# Mutating a minibinder against an IclR-ED domain-containing protein

Target, an IclR-ED domain-containing protein: MSVSGLVLLAFAGDDEDVDEVLLGNEQRLAGHGLEPDAVRRRITETRTLGYAYSEVGVVPGTRALALPVFDTDGGLVASVAVSAMADRLSPERLATLVPLIRQQTELIAKRLSEVQKRRR

Starting binder, 71 residues: MKTLKEFLALLNLEDGKNVKIQVVMPDSDEEDIEDMKEIAKEELGPFDIKFSNFSEKYKDYYLDISDLFDF

Predicted complex (target, then binder):
Amino acid sequence: MSVSGLVLLAFAGDDEDVDEVLLGNEQRLAGHGLEPDAVRRRITETRTLGYAYSEVGVVPGTRALALPVFDTDGGLVASVAVSAMADRLSPERLATLVPLIRQQTELIAKRLSEVQKRRR
Amino acid sequence: MKTLKEFLALLNLEDGKNVKIQVVMPDSDEEDIEDMKEIAKEELGPFDIKFSNFSEKYKDYYLDISDLFDF
């Protein structure tokens, strides 16, 4: 399951949007061995933590971490994900890496807002 | 404390060039995508960055297998 998809579902939509996505894709989820309730639990966890982390990345032997980019009004404008070899992206490194990525996502959001205002 | 670029470089140097970055923008027009590409390259580079976009008319495709399982 993609960490970027988790961030988008957790922060771009409400519970109705999540329900529509899960109901509309039950056969697709089953084909990949995913239960809708398991996906919903990951989405709830992502909302609570403020990031998505996977010890088993989409590419075997990798791990992945994603954080949301929020505009100044709190709306989701992007997901930023990092993947690396699993032993390099260990759970212990999250305490250091998450705040560093969050600093960059906040700076990206501010710069994007500034560029968009200039286009007015 | 290390900057994000310094930390990611440590991950990449030890593994060669295995750090990958993905930026996914939901339902964004071409101007916003291009602005994000310029900004993200400066703030997250020099690593390889994959950019992806979802259209709002395809909201029920957030679980599209290619987008959820490719990263």

The binder's first strand pairs with a target strand at S79, A81 and S83. Its first helix lies along target residues R88 to Q104, its second along Q104 to R119, and its third near L9, V21 and N25. Throughout, mutated residues belong to the binder and their contact partners to the target.

All structures and outcomes here are computed predictions, with no affinity measurements behind them. Each variant is made from the running best, initially the starting binder, and only improvements are carried forward.

## L11I + P26I + Y62F

Binder L11 touches target R88 and R93, P26 touches L8, and Y62 touches L9 and V21. The prediction is a probable gain in affinity, making this the running best.

I11 keeps R88 and F62 keeps L9, while I26 adds L76 and a backbone hydrogen bond with V77. Binder E14 and D15 also gain polar contacts. Proline lacks a backbone NH, so replacing it plausibly extends the strand pairing, though no mutation is tested alone.

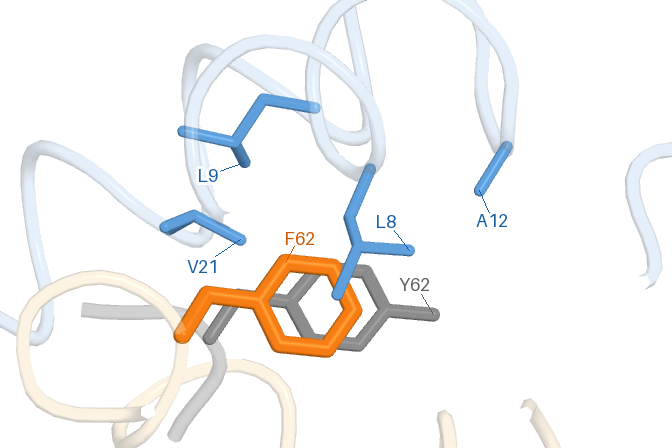
Y62F, with the old side chain gray, the new one orange, and target L8, L9, A12 and V21 blue. Only one of the repeated predictions is pictured each time, with dashes for its possible hydrogen bonds; the text goes by what most predictions agree on, which may be fewer bonds.

## K2E + Y58P

Binder K2 grazes target L100, and Y58, also in a loop, has no steady partner. The variant is predicted to engage the target far less strongly than the running best.

E2 contacts nothing steadily, P58 brushes V21, and binder K59 loses its salt bridge to D17. Proline may distort this loop, but the charge reversal could also contribute.

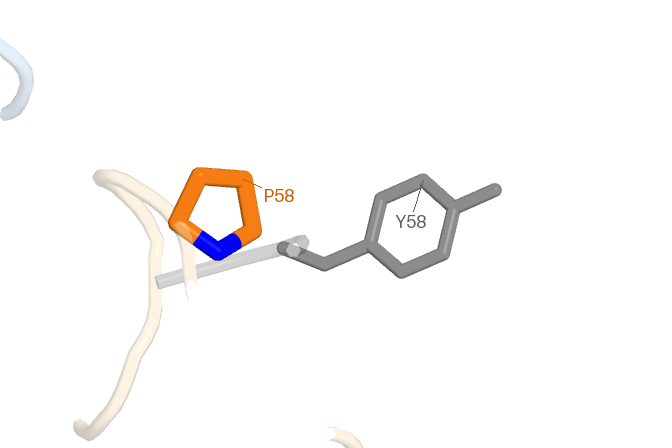
Y58P, with no target residue close enough to draw.

## D15S + S52K + F71I

Binder D15 hydrogen-bonds to the target's M85 backbone, S52 has no partner, and F71 covers A81, V82 and S83. For predicted binding, the mutations are essentially inconsequential.

S15 touches M85 without the hydrogen bond, K52 stays free, and I71 keeps only S83. The terminal aromatic ring seems dispensable.

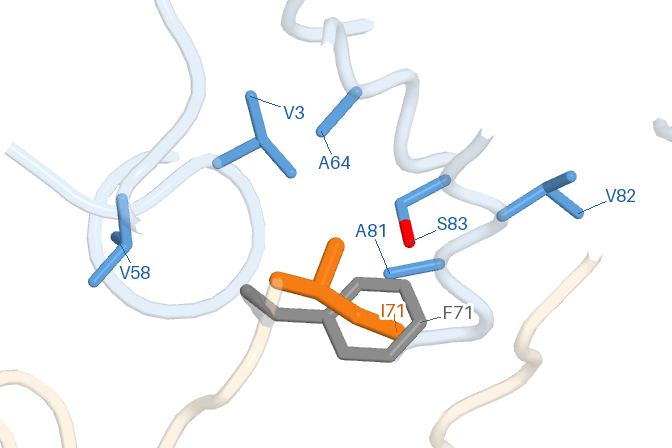
F71I among target V3, V58, A81, V82 and S83.

## F7Q + M36A + E42R

Binder F7 rests against target R93, T96, L97 and L100, M36 meets I108 and L112, and E42 pairs with R111. When the variant is modeled, the complex is largely unaffected.

Q7 keeps T96 and L97, A36 skims L112, and R42 puts a positive charge near R111. A new salt bridge from binder E14 to R88 may partly offset the losses.

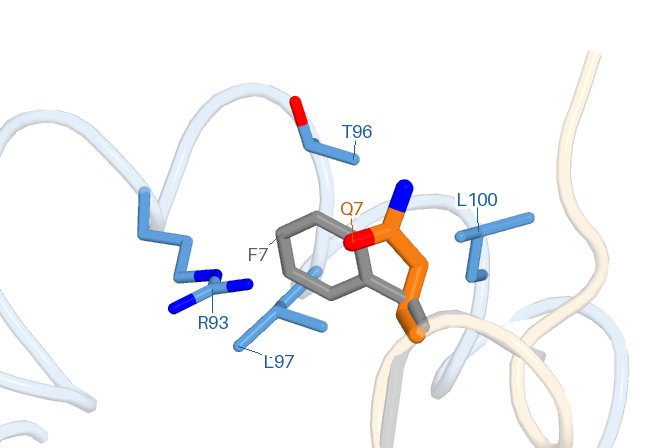
F7Q beside target R93, T96, L97 and L100.

## T3P + D15N + E42L

Binder T3 grazes target L100, D15 touches M85 and R88, and E42 pairs with R111. The computed complex appears far less stable than the running best.

The binder cannot be placed reliably, so contacts offer no explanation. Proline might disturb the start of the first helix, but its effect is not isolated.

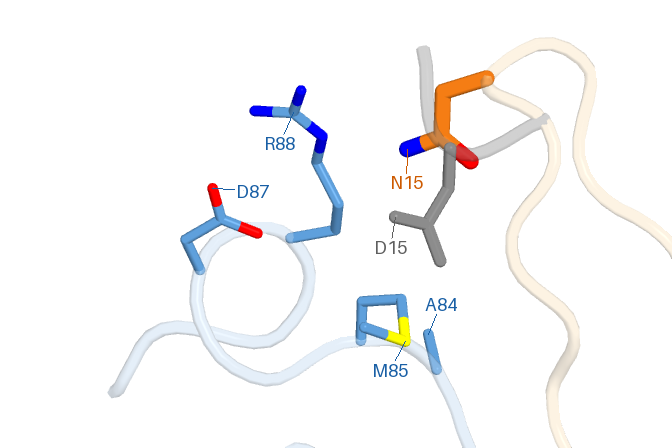
D15N, overlaid on the earlier design's pose, near target A84, M85, D87 and R88.

## E42D + D70L

Binder E42 pairs with target R111, while D70 brushes V58 and V59. With both mutations in place, the binder roughly matches the running best in predicted affinity.

The shorter D42 preserves the salt bridge, and L70 apparently remains too peripheral to bury much surface. Binder N18 gains contacts with A84 and M85 as E14 loses its own.

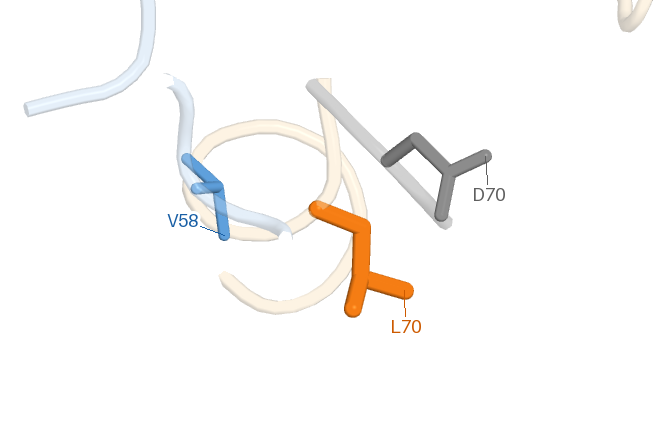
D70L near target V58, with the old binder overlaid on the new pose.

## L4F + A40I

Binder L4 sits against target L100, I101 and Q104, and A40 just reaches I108. There is probably no real difference in predicted affinity.

F4 trades Q104 for V82, and I40 settles against I108. Binder F7 changes partners, suggesting that extra bulk rearranges the packing without improving it.

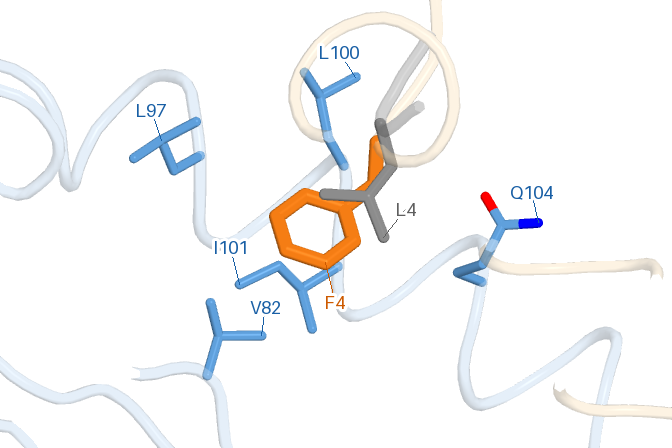
L4F among target V82, L97, L100, I101 and Q104.

## E42F + I65D

Binder E42 pairs with target R111, and I65 skims S2 and G5. The variant is expected to engage the target about as strongly as the running best.

F42 lies against R111, and D65 has no steady partner. The salt bridge seems optional, perhaps because binder E43 also pairs with that arginine.

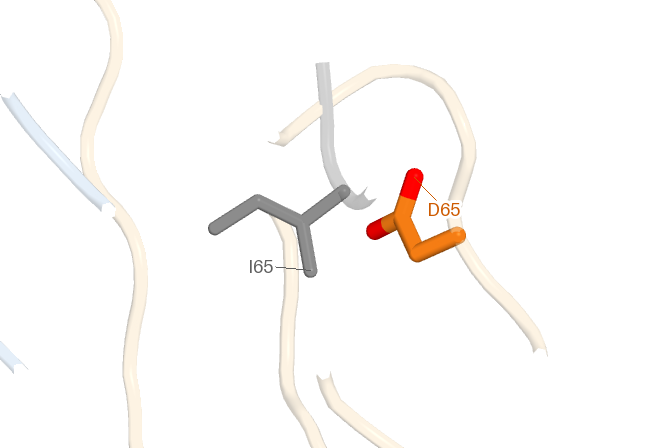
I65D, with the old binder overlaid on the new pose and no target residue close enough to draw.

## L4V + D60L + I65L

Binder L4 touches target L100, I101 and Q104; D60 grazes N25 and R28, and I65 grazes S2 and G5. For modeled binding, the mutations matter little.

V4 keeps leucine's partners, so a smaller hydrophobic residue apparently suffices. The L60 backbone hydrogen-bonds to N25 and R28, while L65 makes no steady contact.

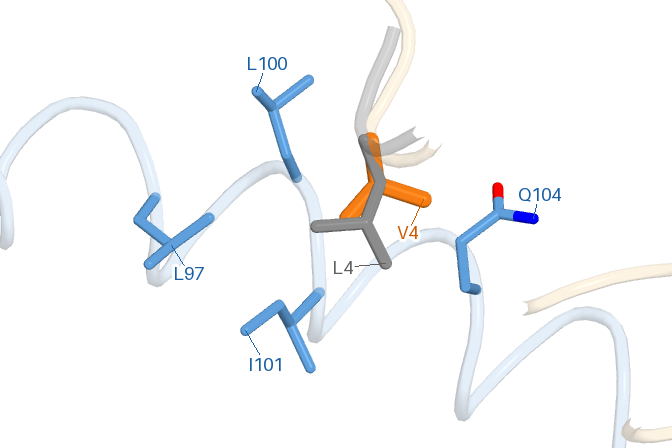
L4V beside target L97, L100, I101 and Q104.

## N18G + E42A

Binder N18 lightly touches target S83, A84 and M85, and E42 pairs with R111. When these mutations are modeled, the complex's stability hardly changes.

G18 and A42 make only glancing contacts. Binder D15 loses M85 and K59 loses its bridge to D17, suggesting that neither interaction is essential.

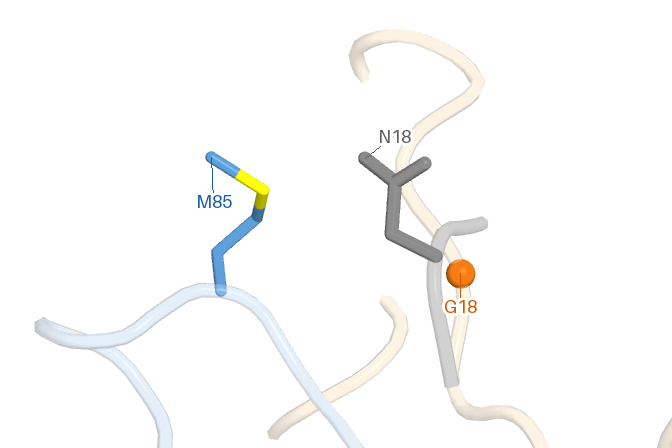
N18G beside target M85.

## I26L + D70S

Binder I26 touches target L8 and L76 and pairs with V77, while D70 brushes V58 and V59. The predicted complex appears about as stable as the running best.

L26 loses the side-chain packing but keeps the backbone hydrogen bond, which may therefore matter more. S70 merely skims V58.

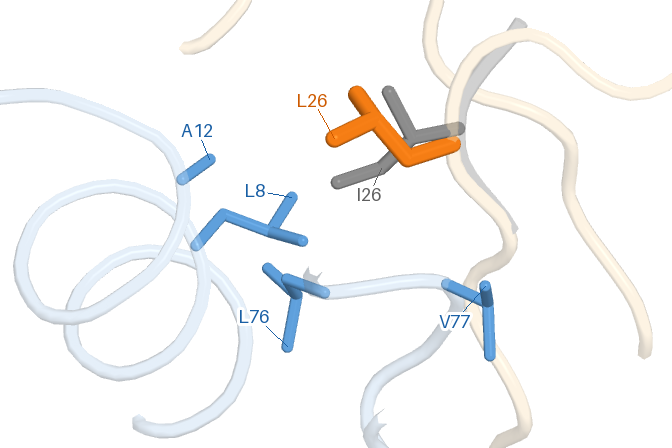
I26L among target L8, A12, L76 and V77.

## E14Q + Q22S + K59L

Binder E14 and K59 form salt bridges with target R93 and D17, respectively, and Q22 hydrogen-bonds to S4. The mutated binder roughly equals the running best in the prediction.

Q14 hydrogen-bonds to R88, S22 retains backbone pairing with A81, and L59 finds L9. The new contacts may compensate for the lost charge pairs.

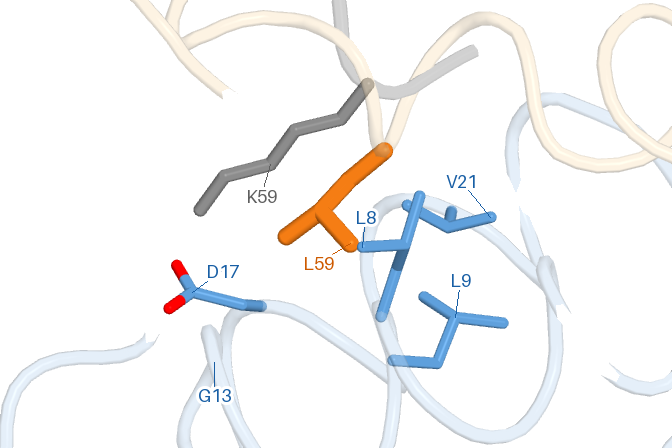
K59L near target L8, L9, D17 and V21.

## T3N + V23I + D70N

These binder residues make only light contacts: T3 with target L100, V23 with A78, S79 and V80, and D70 with V58 and V59. The prediction is a probable large loss in affinity.

N3 and N70 have no steady partners, and I23 gains none. The binder shifts, and its L4 leaves L100, I101 and Q104. Extra bulk within the paired strand could be responsible, although the other mutations cannot be excluded.

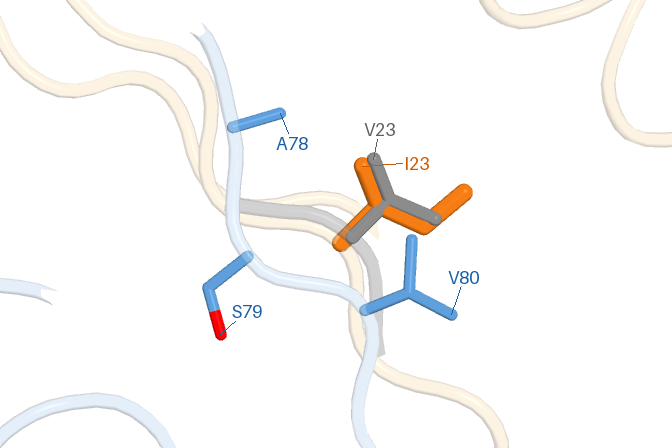
V23I beside target A78, S79 and V80.

## I11L + E14R + E56M

Binder I11 touches target R88, E14 engages R88 and R93, and E56 has no partner. The variant is predicted to bind about as strongly as the running best.

L11 keeps R88, while R14 disengages, plausibly repelled by the target's arginines. M56 reaches A12, which may help balance that loss.

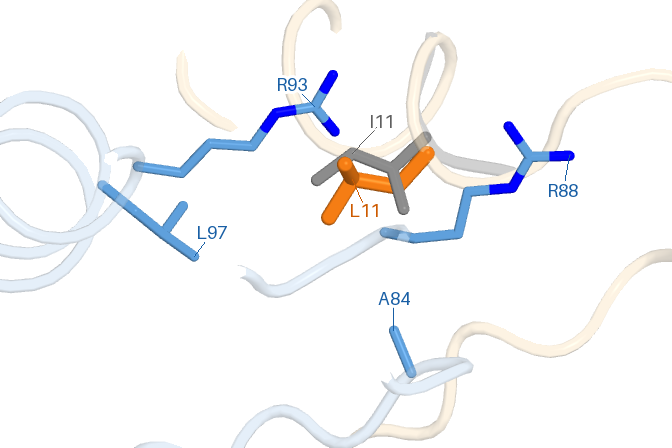
I11L among target A84, R88, R93 and L97.

## D35S + D60L + F71I

Binder D35 touches target V115 and pairs with R119, D60 grazes N25 and R28, and F71 covers A81 to S83. For predicted binding, the combination is beneficial, and it becomes the running best.

S35 makes only light contacts, but binder E31 now hydrogen-bonds to R119. L60 lies against E20, and the backbones of L60 and I71 bond to N25 and S2, respectively. D60L and F71I bring no gain in earlier combinations, so D35S or a joint effect may explain this one.

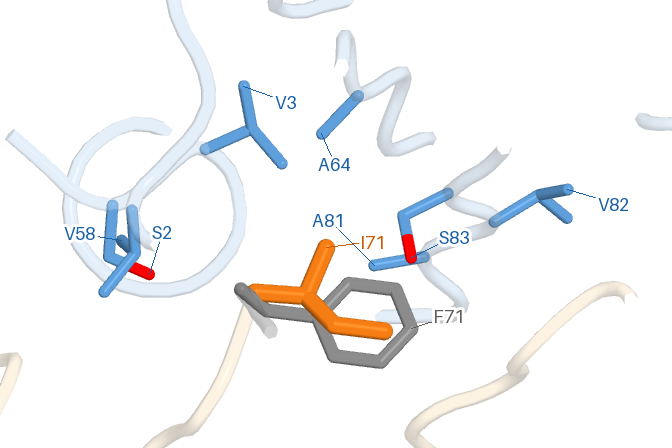
F71I among target S2, V3, A81, V82 and S83.

## D15S + N18S

Binder D15 touches target M85 and R88 and hydrogen-bonds to the M85 backbone; N18 now has no steady partner. When the pair is modeled, the complex is stabilized, and both mutations are kept.

S15 still touches M85, while S18 takes over the hydrogen bond and nestles against A84 and M85. Small polar residues may fit this edge better, though neither mutation earns the credit alone.

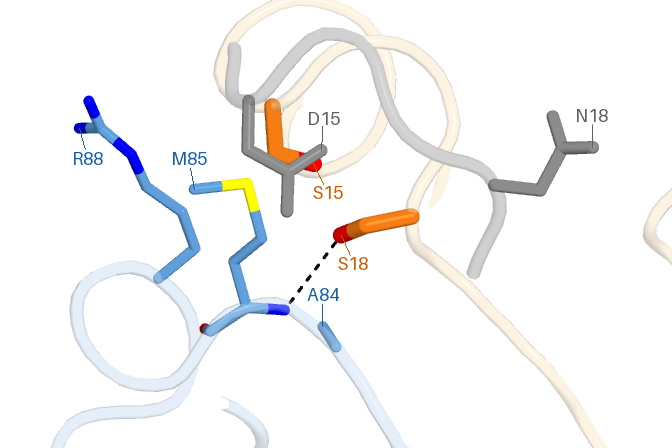
D15S + N18S beside target A84, M85 and R88.

## What the target wants from a binder

The overall best carries L11I + D15S + N18S + P26I + D35S + D60L + Y62F + F71I. It is predicted to bind far better than the starting design, with a confidently modeled interface.

Final sequence: MKTLKEFLALINLESGKSVKIQVVMIDSDEEDIESMKEIAKEELGPFDIKFSNFSEKYKLYFLDISDLFDI

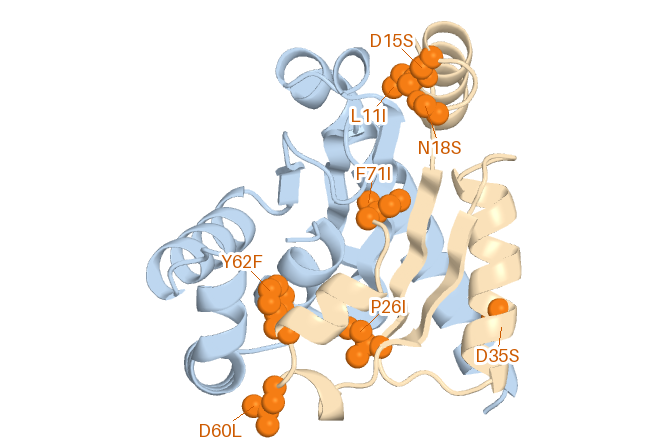
The whole final complex, with the target pale blue, the binder pale orange, and side chains that differ from the start as orange spheres.

The predictions favor a binder strand whose positions 20, 22, 24 and 26 pair with the target's S83, A81, S79 and V77 backbone, with isoleucine or leucine replacing proline at 26. Hydrophobic side chains flank this strand: binder position 4 against target L100 and I101, I39 and L44 against I108, and F54 and F62 against L8 and L9.

At the edges, they favor serines at binder positions 15 and 18 near target M85, and retain acidic residues facing R111 and R119. Individual salt bridges, notably that of binder E42, appear replaceable.

The predictions disfavor the combinations that put proline at binder position 3 or 58, or enlarge V23. Each large predicted loss also involves a mutation at position 2 or 3, so the binder's N-terminus deserves caution despite its sparse contacts.